# Mutating a minibinder against a bacterial type 1 glutamine amidotransferase

The target was a bacterial type 1 glutamine amidotransferase: MSASPGRSVALLVEDWFEDLEFWYPYYRLQEAGYQTVVVGPEVRSYRGKHGLAAKATLAADRTSAASFAGLFIPGGYAPDRMRRSPALVALVREVHALNRPIAAICHGGWMLISAGLVRGRRLTSFFSIRVDLENAGARWVDEPVVVDGNLVTAQKPDDLPQLCPMFIELLNRENDRS

The starting minibinder was: SEILERYLAMLRNARNGQQADAVQKEFITLDDNLPEEEKVTAEEAQEFFKTRDEIQDILEPQDKARRRQ

This is the structural model for those sequences.
Amino acid sequence: MSASPGRSVALLVEDWFEDLEFWYPYYRLQEAGYQTVVVGPEVRSYRGKHGLAAKATLAADRTSAASFAGLFIPGGYAPDRMRRSPALVALVREVHALNRPIAAICHGGWMLISAGLVRGRRLTSFFSIRVDLENAGARWVDEPVVVDGNLVTAQKPDDLPQLCPMFIELLNRENDRS
Amino acid sequence: SEILERYLAMLRNARNGQQADAVQKEFITLDDNLPEEEKVTAEEAQEFFKTRDEIQDILEPQDKARRRQ
């Protein structure tokens, strides 16, 4: 009997997250039957750009990538702070190495760059970081949502209703194989 | 505050998304280095990020136009 990730999805957090890009997928994934596990550099409360708080219940250095069926990276300014944590970057890299679904929206692409996941990949992001992704070797696409293997990316909060069903579809395929 | 007004002016002068993101980084870095009693309030942060969102409607089309060569 092989180990299975179950139905836990890592949802990353840091200060100045985009409130909608954190809280929409938090509840949308639960609606789809997944347990969202909020992971930050520390177990504490983090503040959003627009006044909502989010509490991390697990610190990045206390995680195992094998425990997660997938990983979601919200945007805002938070990804620039997330990528200062070697443990968070390592978690993203390790979830990818297991070929498990990763979603990133808005500035979440900065985490993909730091984890070394973008070279040769088709993806999108908030428009302002396109040049960063292209300089890192990505094939940036001007579409609301882009799927490339285990990676699904989107541009801004209006794209969440399209992004999340596609991410959930990838999660469901992986969960069906286990 | 005078600091908030300065950074709002810098946002409005940004000519592309990369410059706007650089202003955002400077604003947050300044706040990270402030004493607790001088940190940006939630209301000030919301005003800054609302302005960042508003200039997107100007900057995104301009960035796409430059890249159509």
């Amino acid at each position: 009997m092989s180990a299975s990730p179950g139905r836990s999805v890592a949802l990353l957090v840091e200060d100045w997250f985009e409130d909608l890009e954190f809280w929409y997928p938090y509840y949308r994934l639960q609606e789809a039957g997944y347990q969202t596990v909020v992971v930050g550099p520390e177990v504490r409360s983090y503040r959003g750009k627009h006044g909502l708080a989010a509490k991390a219940t697990l610190a990045a250095d206390r995680t195992s990538a094998a425990s997660f069926a997938g990983l979601f990276i919200p945007g805002g300014y938070a990804p620039d702070r997330m990528r200062r944590s070697p443990a968070l970057v390592a978690l993203v890299r390790e979830v990818h190495a297991l070929n498990r679904p990763i979603a990133a929206i808005c500035h979440g692409g900065w985490m993909l760059i730091s984890a070394g996941l973008v070279r040769g990949r088709r993806l999108t992001s908030f428009f302002s970081i396109r040049v960063d992704l292209e300089n890192a070797g990505a094939r940036w696409v001007d579409e609301p949502v882009v799927v490339d293997g285990n990676l699904v990316t989107a541009q801004k909060p209006d794209d969440l209703p399209q992004l999340c069903p596609m991410f959930i579809e990838l999660l469901n395929r992986e969960n069906d194989r286990s | 505050s005078e600091i908030l007004e300065r950074y709002l002016a810098m946002l409005r002068n940004a000519r592309n998304g990369q410059q706007a993101d650089a202003v955002q980084k400077e604003f947050i870095t300044l706040d990270d280095n402030l004493p607790e009693e001088e940190k940006v309030t939630a209301e000030e942060a919301q005003e800054f990020f609302k302005t960042r969102d508003e200039i997107q409607d100007i900057l995104e089309p301009q960035d796409k136009a430059r890249r159509r060569q």

All structures and outcomes below were computed, and none was confirmed by experiment.

## Asp32→Ala

Asp32→Ala, in the binder's second helix, lowered predicted affinity relative to the starting design, which remained the reference. The aspartate had formed salt bridges with the target's Arg81 and Arg84. Alanine cannot pair with these arginines, a likely reason for the loss, although the variant could not be placed reliably on the target.

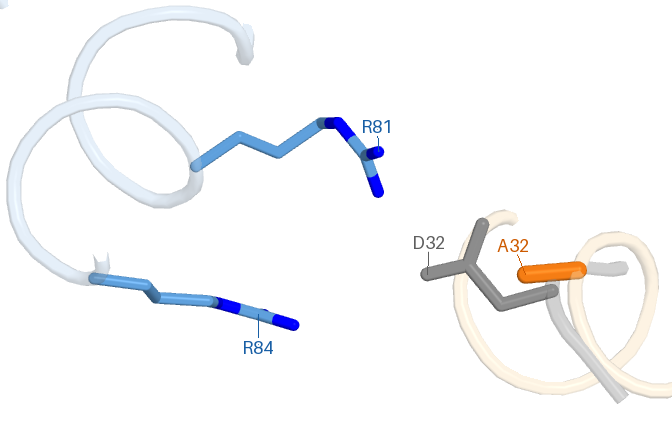
Asp32→Ala beside target Arg81 and Arg84, with the old side chain gray, the new one orange and target residues blue. In every panel, a dashed line is a polar contact in that particular model; some don't hold up in repeat predictions, and the text doesn't count them.

## Phe49→Pro

Computed binding went down sharply with Phe49→Pro, in the third helix. The phenylalanine had rested against the target's loop residues Trp16 and Lys49. No dependable pose emerged for the variant, but proline lacks both the aromatic surface and the backbone hydrogen that a helix needs, and either could have mattered.

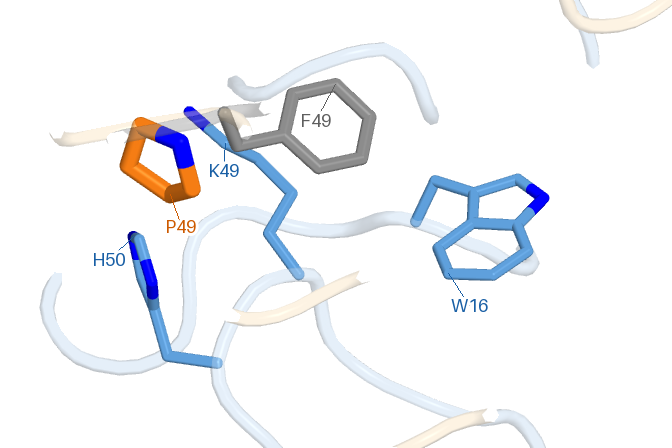
Phe49→Pro laid onto the reference pose, near target Trp16, Lys49 and His50.

## Lys25→Trp

Lys25→Trp, in the second helix, was expected to hurt binding. The lysine had lain against the target's Tyr77. A rigid, bulky ring may have fitted there less well than a flexible chain, though its placement was too uncertain to tell.

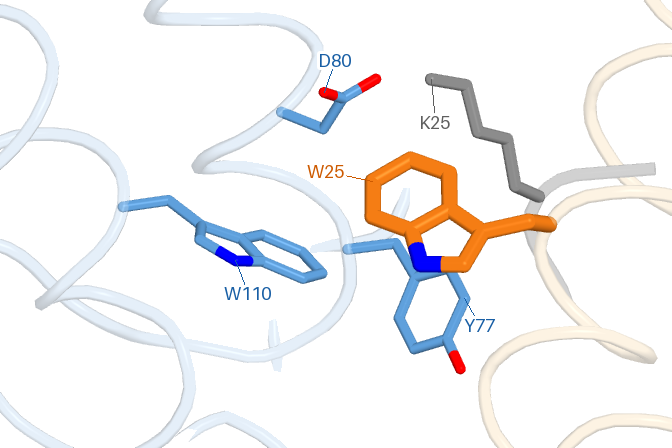
Lys25→Trp with target Tyr77, Asp80 and Trp110.

## Leu59→Lys

Predicted affinity decreased with Leu59→Lys, in the third helix. Leucine had made a nonpolar contact with the target's Phe127. The new contacts were unresolved, but a charged side chain was plausibly a poorer cover for that ring.

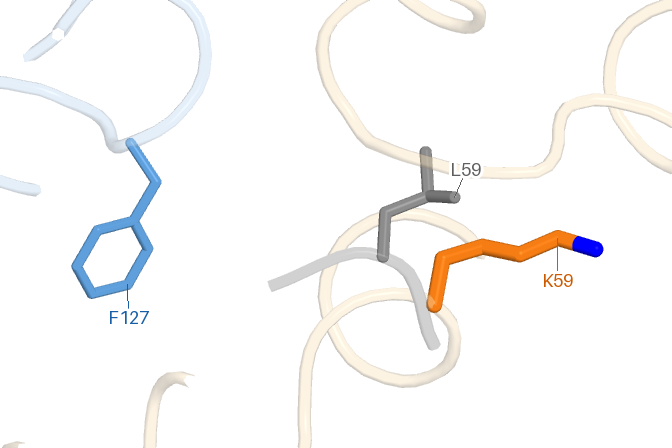
Leu59→Lys next to target Phe127.

## Gln18→Leu

With Gln18→Leu, in the second helix, computed binding fell. Glutamine had sat against the target's Val131. Leucine would seem a natural partner for valine, yet the variant gave no trustworthy pose, and the contacts left the loss unexplained.

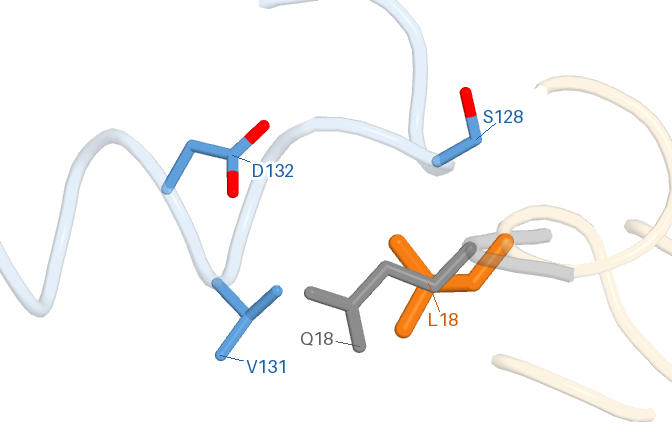
Gln18→Leu near target Ser128, Val131 and Asp132.

## Phe49→Tyr

Phe49→Tyr caused a large decrease in predicted affinity. It added only a hydroxyl to the ring that had packed against the target's Trp16 and Lys49. That group may have been costly to accommodate at the tip of a rigid ring, but the modelled complex was too uncertain to confirm this.

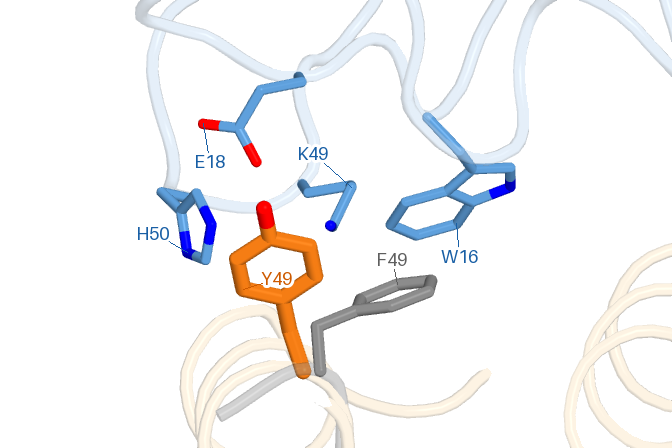
Phe49→Tyr superimposed on the reference pose, with target Trp16, Glu18, Lys49 and His50.

## Lys25→Met + Asp53→Asn

Together, Lys25→Met + Asp53→Asn reduced computed binding. Lys25 had contacted the target's Tyr77, while Asp53, in the third helix, had formed a salt bridge with target Lys49 close to target Glu18. Losing that bridge may have outweighed any relief from repulsion by the glutamate. However, the pose was unreliable and neither mutation was tested alone.

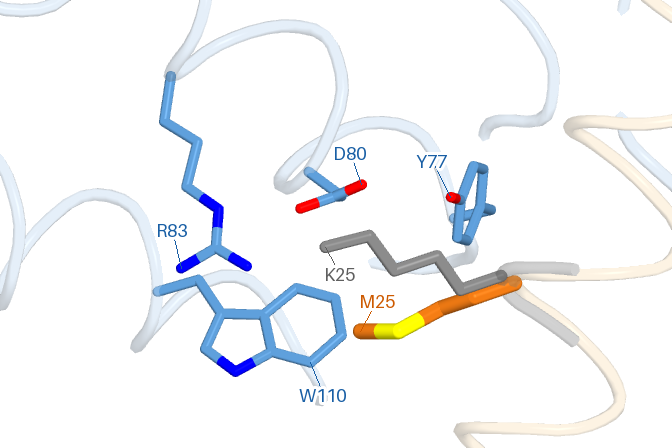
Lys25→Met among target Tyr77, Asp80, Arg83 and Trp110.

## Arg52→Tyr

Arg52→Tyr, in the third helix, greatly increased predicted affinity, and this variant replaced the starting design as the reference. Arginine had only grazed the target's Phe126 and Ser128, whereas tyrosine formed a hydrogen bond with target His107. Exchanging a loosely engaged charge for a well-placed polar ring probably drove the gain.

Elsewhere, binder Pro61 met target Phe127 as binder Leu59 left it. The binder's Asp32 lost its bridge to target Arg84, and its Arg67 no longer lay near the like-charged target Arg130.

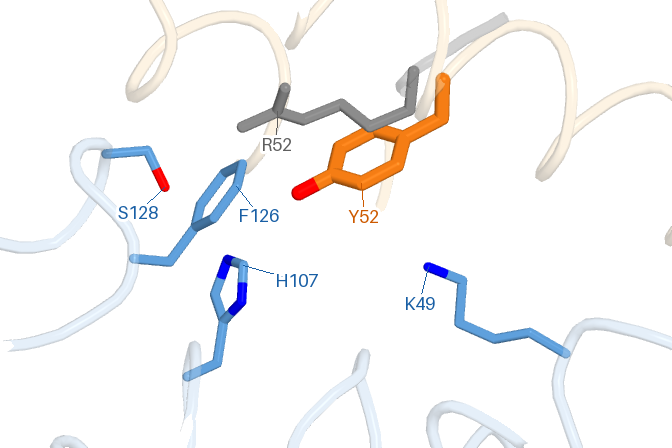
Arg52→Tyr with target Lys49, His107, Phe126 and Ser128.

## Ala42→Glu

Computed binding went up with Ala42→Glu, in the third helix, and the mutation joined Tyr52 in the reference. Alanine had made no consistent contact, and glutamate merely brushed the target's Gly51. So light a contact did not account for the improvement.

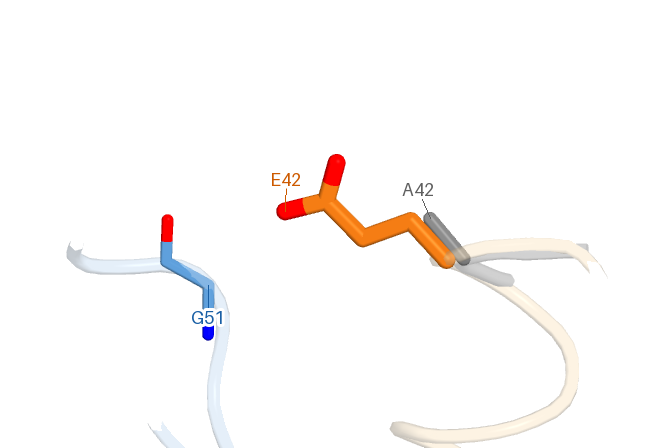
Ala42→Glu near target Gly51.

## Asp21→Ser + Lys64→Gly

Asp21→Ser + Lys64→Gly was expected to hurt binding severely and was discarded. In the second helix, Asp21 had hydrogen-bonded to the target's His107 and Ser128. Serine kept only the bond to Ser128, and binder Tyr52 also lost its bond to His107. In the third helix, glycine removed the salt bridge from Lys64 to target Asp142 and may have loosened the helix. Either mutation, or both, could have been responsible.

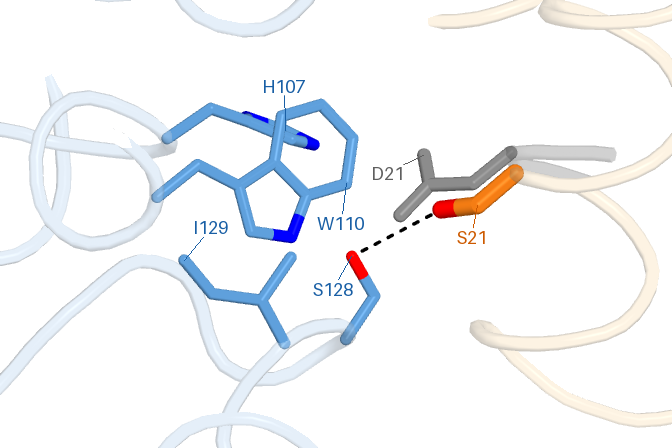
Asp21→Ser facing target His107, Trp110, Ser128 and Ile129.

## Val40→Met + Ala45→Met

Predicted affinity increased with Val40→Met + Ala45→Met, and both mutations entered the reference. Position 40, in a binder loop, had no lasting target contact before or after. Position 45, in the third helix, still lay against the target's Trp16, and the longer methionine may have covered that ring more fully. Binder Lys25 also gained packing with target Asp80, as did binder Arg67 with target Trp140. Neither methionine could be credited separately.

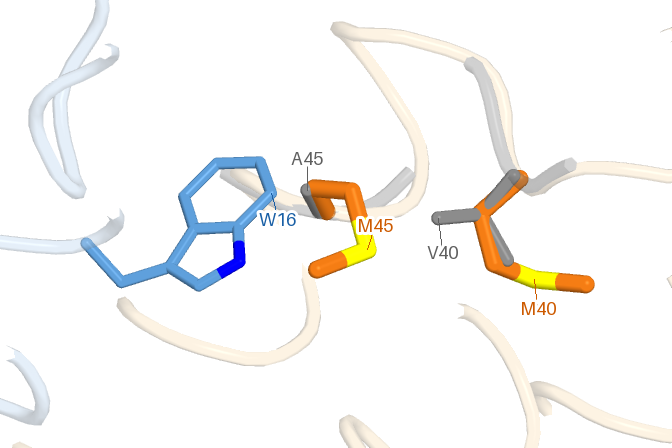
Val40→Met + Ala45→Met, shown with target Trp16.

## Asp21→Glu + Phe49→Leu

The variant Asp21→Glu + Phe49→Leu had lower computed binding than the reference. Glutamate preserved the hydrogen bonds to the target's His107 and Ser128, while its packing shifted from His107 to Trp110, Ser128 and Ile129. Leucine still touched target Trp16 and Lys49.

Binder Gln18 and Asp32 regained contact with target Val131 and Arg84, respectively, but binder Lys25 lost its packing against target Tyr77 and Asp80. The longer acid may have nudged the second helix, or leucine may have filled the phenylalanine's space less well.

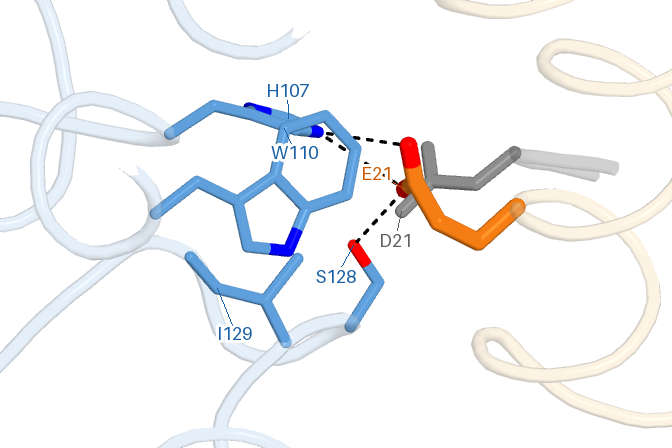
Asp21→Glu with target His107, Trp110, Ser128 and Ile129.

## Phe49→Glu

Phe49→Glu decreased predicted affinity and was not kept. Glutamate formed a salt bridge with the target's Lys49 but gave up the contact with Trp16. Farther along the helix, binder Asp63 stopped packing against target Phe127, and binder Lys64 lost its bridge to target Asp142. The new charge pair apparently could not make up for these losses.

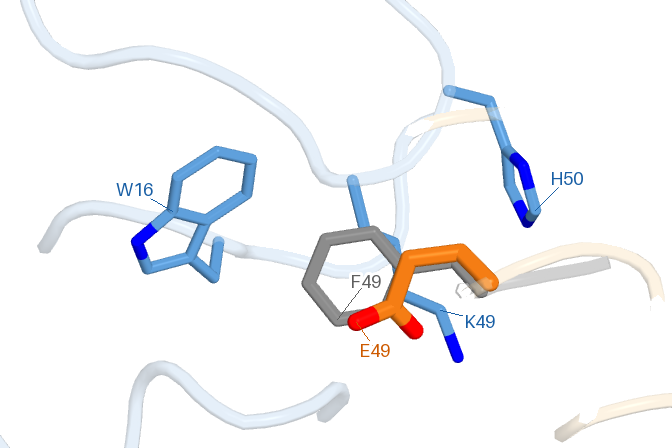
Phe49→Glu beside target Trp16, Lys49 and His50.

## Ile28→Leu

Computed binding was essentially unchanged by Ile28→Leu, in the second helix, so the reference kept isoleucine. Both isomers nestled against the target's Trp16 and Tyr77, suggesting that nonpolar bulk mattered more than branching. Binder Lys25 lost its packing with target Asp80, and binder Asp53 its hydrogen bond to target His50, at no evident net cost.

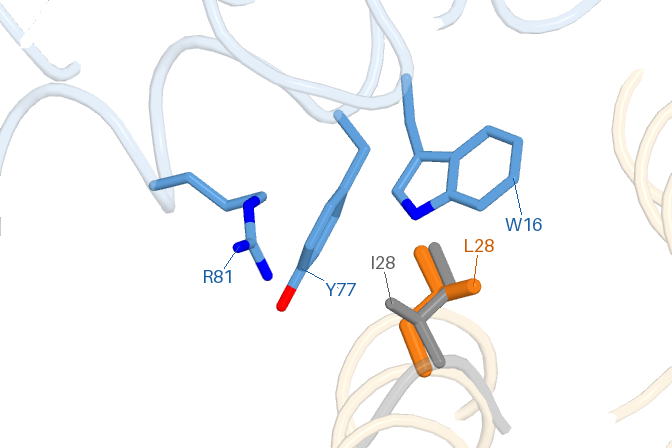
Ile28→Leu with target Trp16, Tyr77 and Arg81.

## Arg67→Gln

Arg67→Gln, near the end of the third helix, left predicted affinity about the same and was not adopted. Arginine had packed against the target's Arg130 and Trp140 and paired with its Asp142, whereas glutamine only skimmed Arg130. Relief from repulsion between the arginines may have balanced the lost contacts.

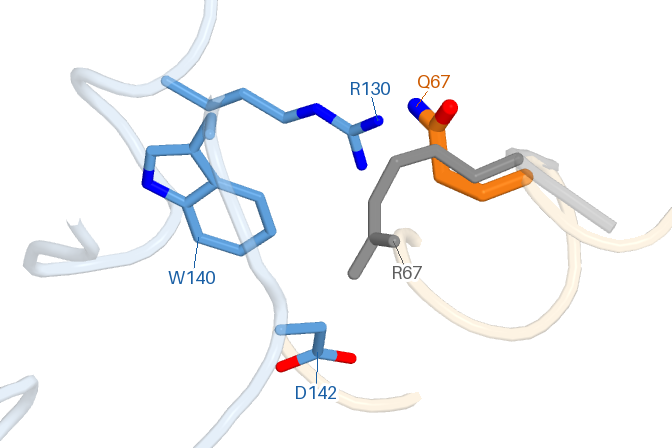
Arg67→Gln near target Arg130, Trp140 and Asp142.

## Met45→Arg + Glu60→Arg

With Met45→Arg + Glu60→Arg, both in the third helix, computed binding went down, and the reference stood. Arg45 still contacted the target's Trp16 but brought a positive charge near its Arg47. Arg60 lay against target Phe127 and Lys156, without the salt bridge that glutamate had made to that lysine. Among other shifts, binder Lys64 lost its bridge to target Asp142. Placing arginines beside basic target residues probably contributed, though the share of each mutation was unknown.

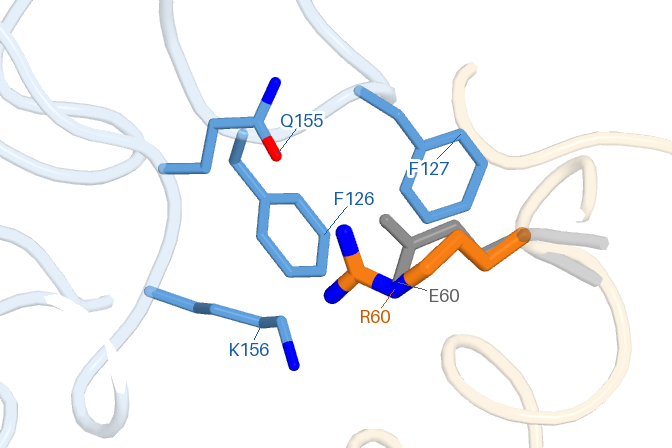
Glu60→Arg among target Phe126, Phe127, Gln155 and Lys156.

## Met45→Phe + Gln46→Arg

Met45→Phe + Gln46→Arg was expected neither to help nor to hurt appreciably, and was not carried forward. Phenylalanine covered the target's Trp16, as methionine had. Glutamine had leaned on target His50, while arginine made only glancing contact with His50 and Gly51. Both changes may have been tolerated, or their effects may have cancelled.

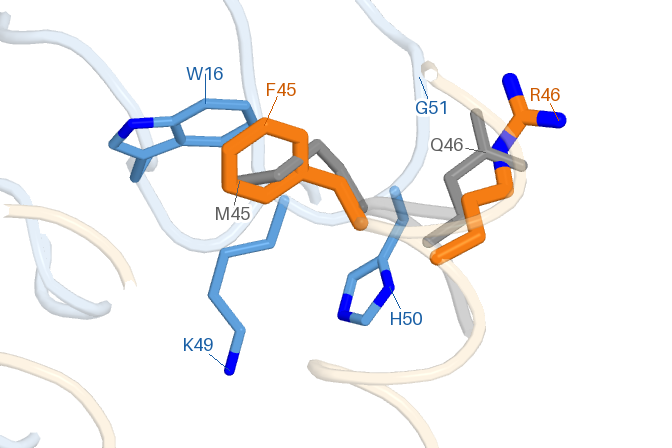
Met45→Phe + Gln46→Arg with target Trp16, Lys49, His50 and Gly51.

## Asp63→Glu

Predicted affinity held roughly steady with Asp63→Glu, in the third helix, and the reference retained aspartate. Glutamate kept the contact with the target's Phe127 but not the salt bridge to its Arg130. Binder Arg67 lost its contacts with target Trp140 and Asp142, while binder Lys64 gained packing against Asp142. This end of the interface seemed able to rearrange at little cost.

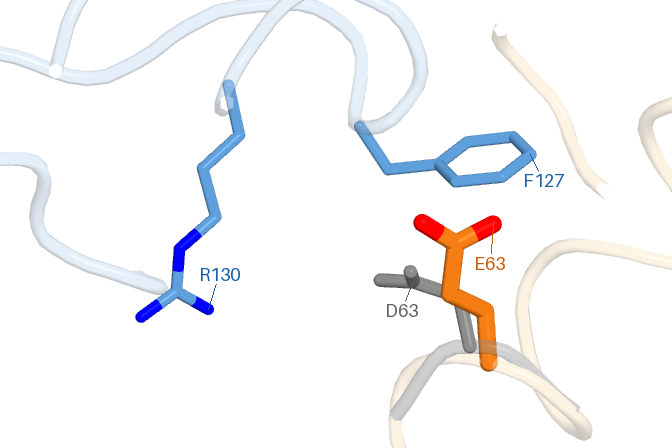
Asp63→Glu beside target Phe127 and Arg130.

## The final design and what the target wants

The best design carried Val40→Met + Ala42→Glu + Ala45→Met + Arg52→Tyr. Its interface was modelled with confidence, and its computed binding was far better than that of the starting design.

Its sequence was: SEILERYLAMLRNARNGQQADAVQKEFITLDDNLPEEEKMTEEEMQEFFKTYDEIQDILEPQDKARRRQ

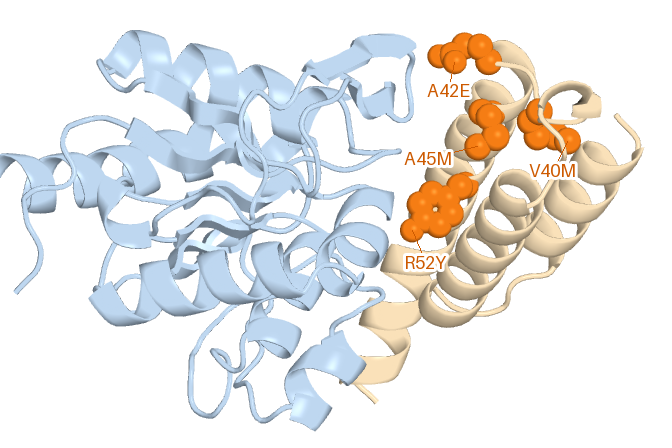
The final complex, with the target pale blue, the binder pale orange and the side chains changed from the start as orange spheres.

The predictions favored a binder whose second and third helices covered the target's aromatic residues. On the binder, this meant isoleucine or leucine at 28 against target Trp16 and Tyr77, phenylalanine at 49 against Trp16, and leucine at 59 against target Phe127. Methionine or phenylalanine at 45 also appeared to suit Trp16, though each was tested only alongside another mutation.

The clearest predicted gain came from tyrosine at 52, which joined binder Asp21 in hydrogen-bonding to target His107. The favored designs also kept acids at binder positions 32, 53 and 60, opposite target Arg81, Lys49 and Lys156, respectively, and lysine at 64 opposite target Asp142. Of these charges, only Asp32 was tested alone. Glutamate at 42 was expected to help for reasons the contacts did not reveal, while positions 63 and 67 tolerated the polar replacements tried.

The predictions argued against replacing binder Phe49, even with tyrosine, and against tryptophan at 25, leucine at 18 or lysine at 59. The paired mutations suggested, less firmly, keeping the length and charge of binder Asp21 and avoiding new positive charges near the target's Arg47 and Lys156.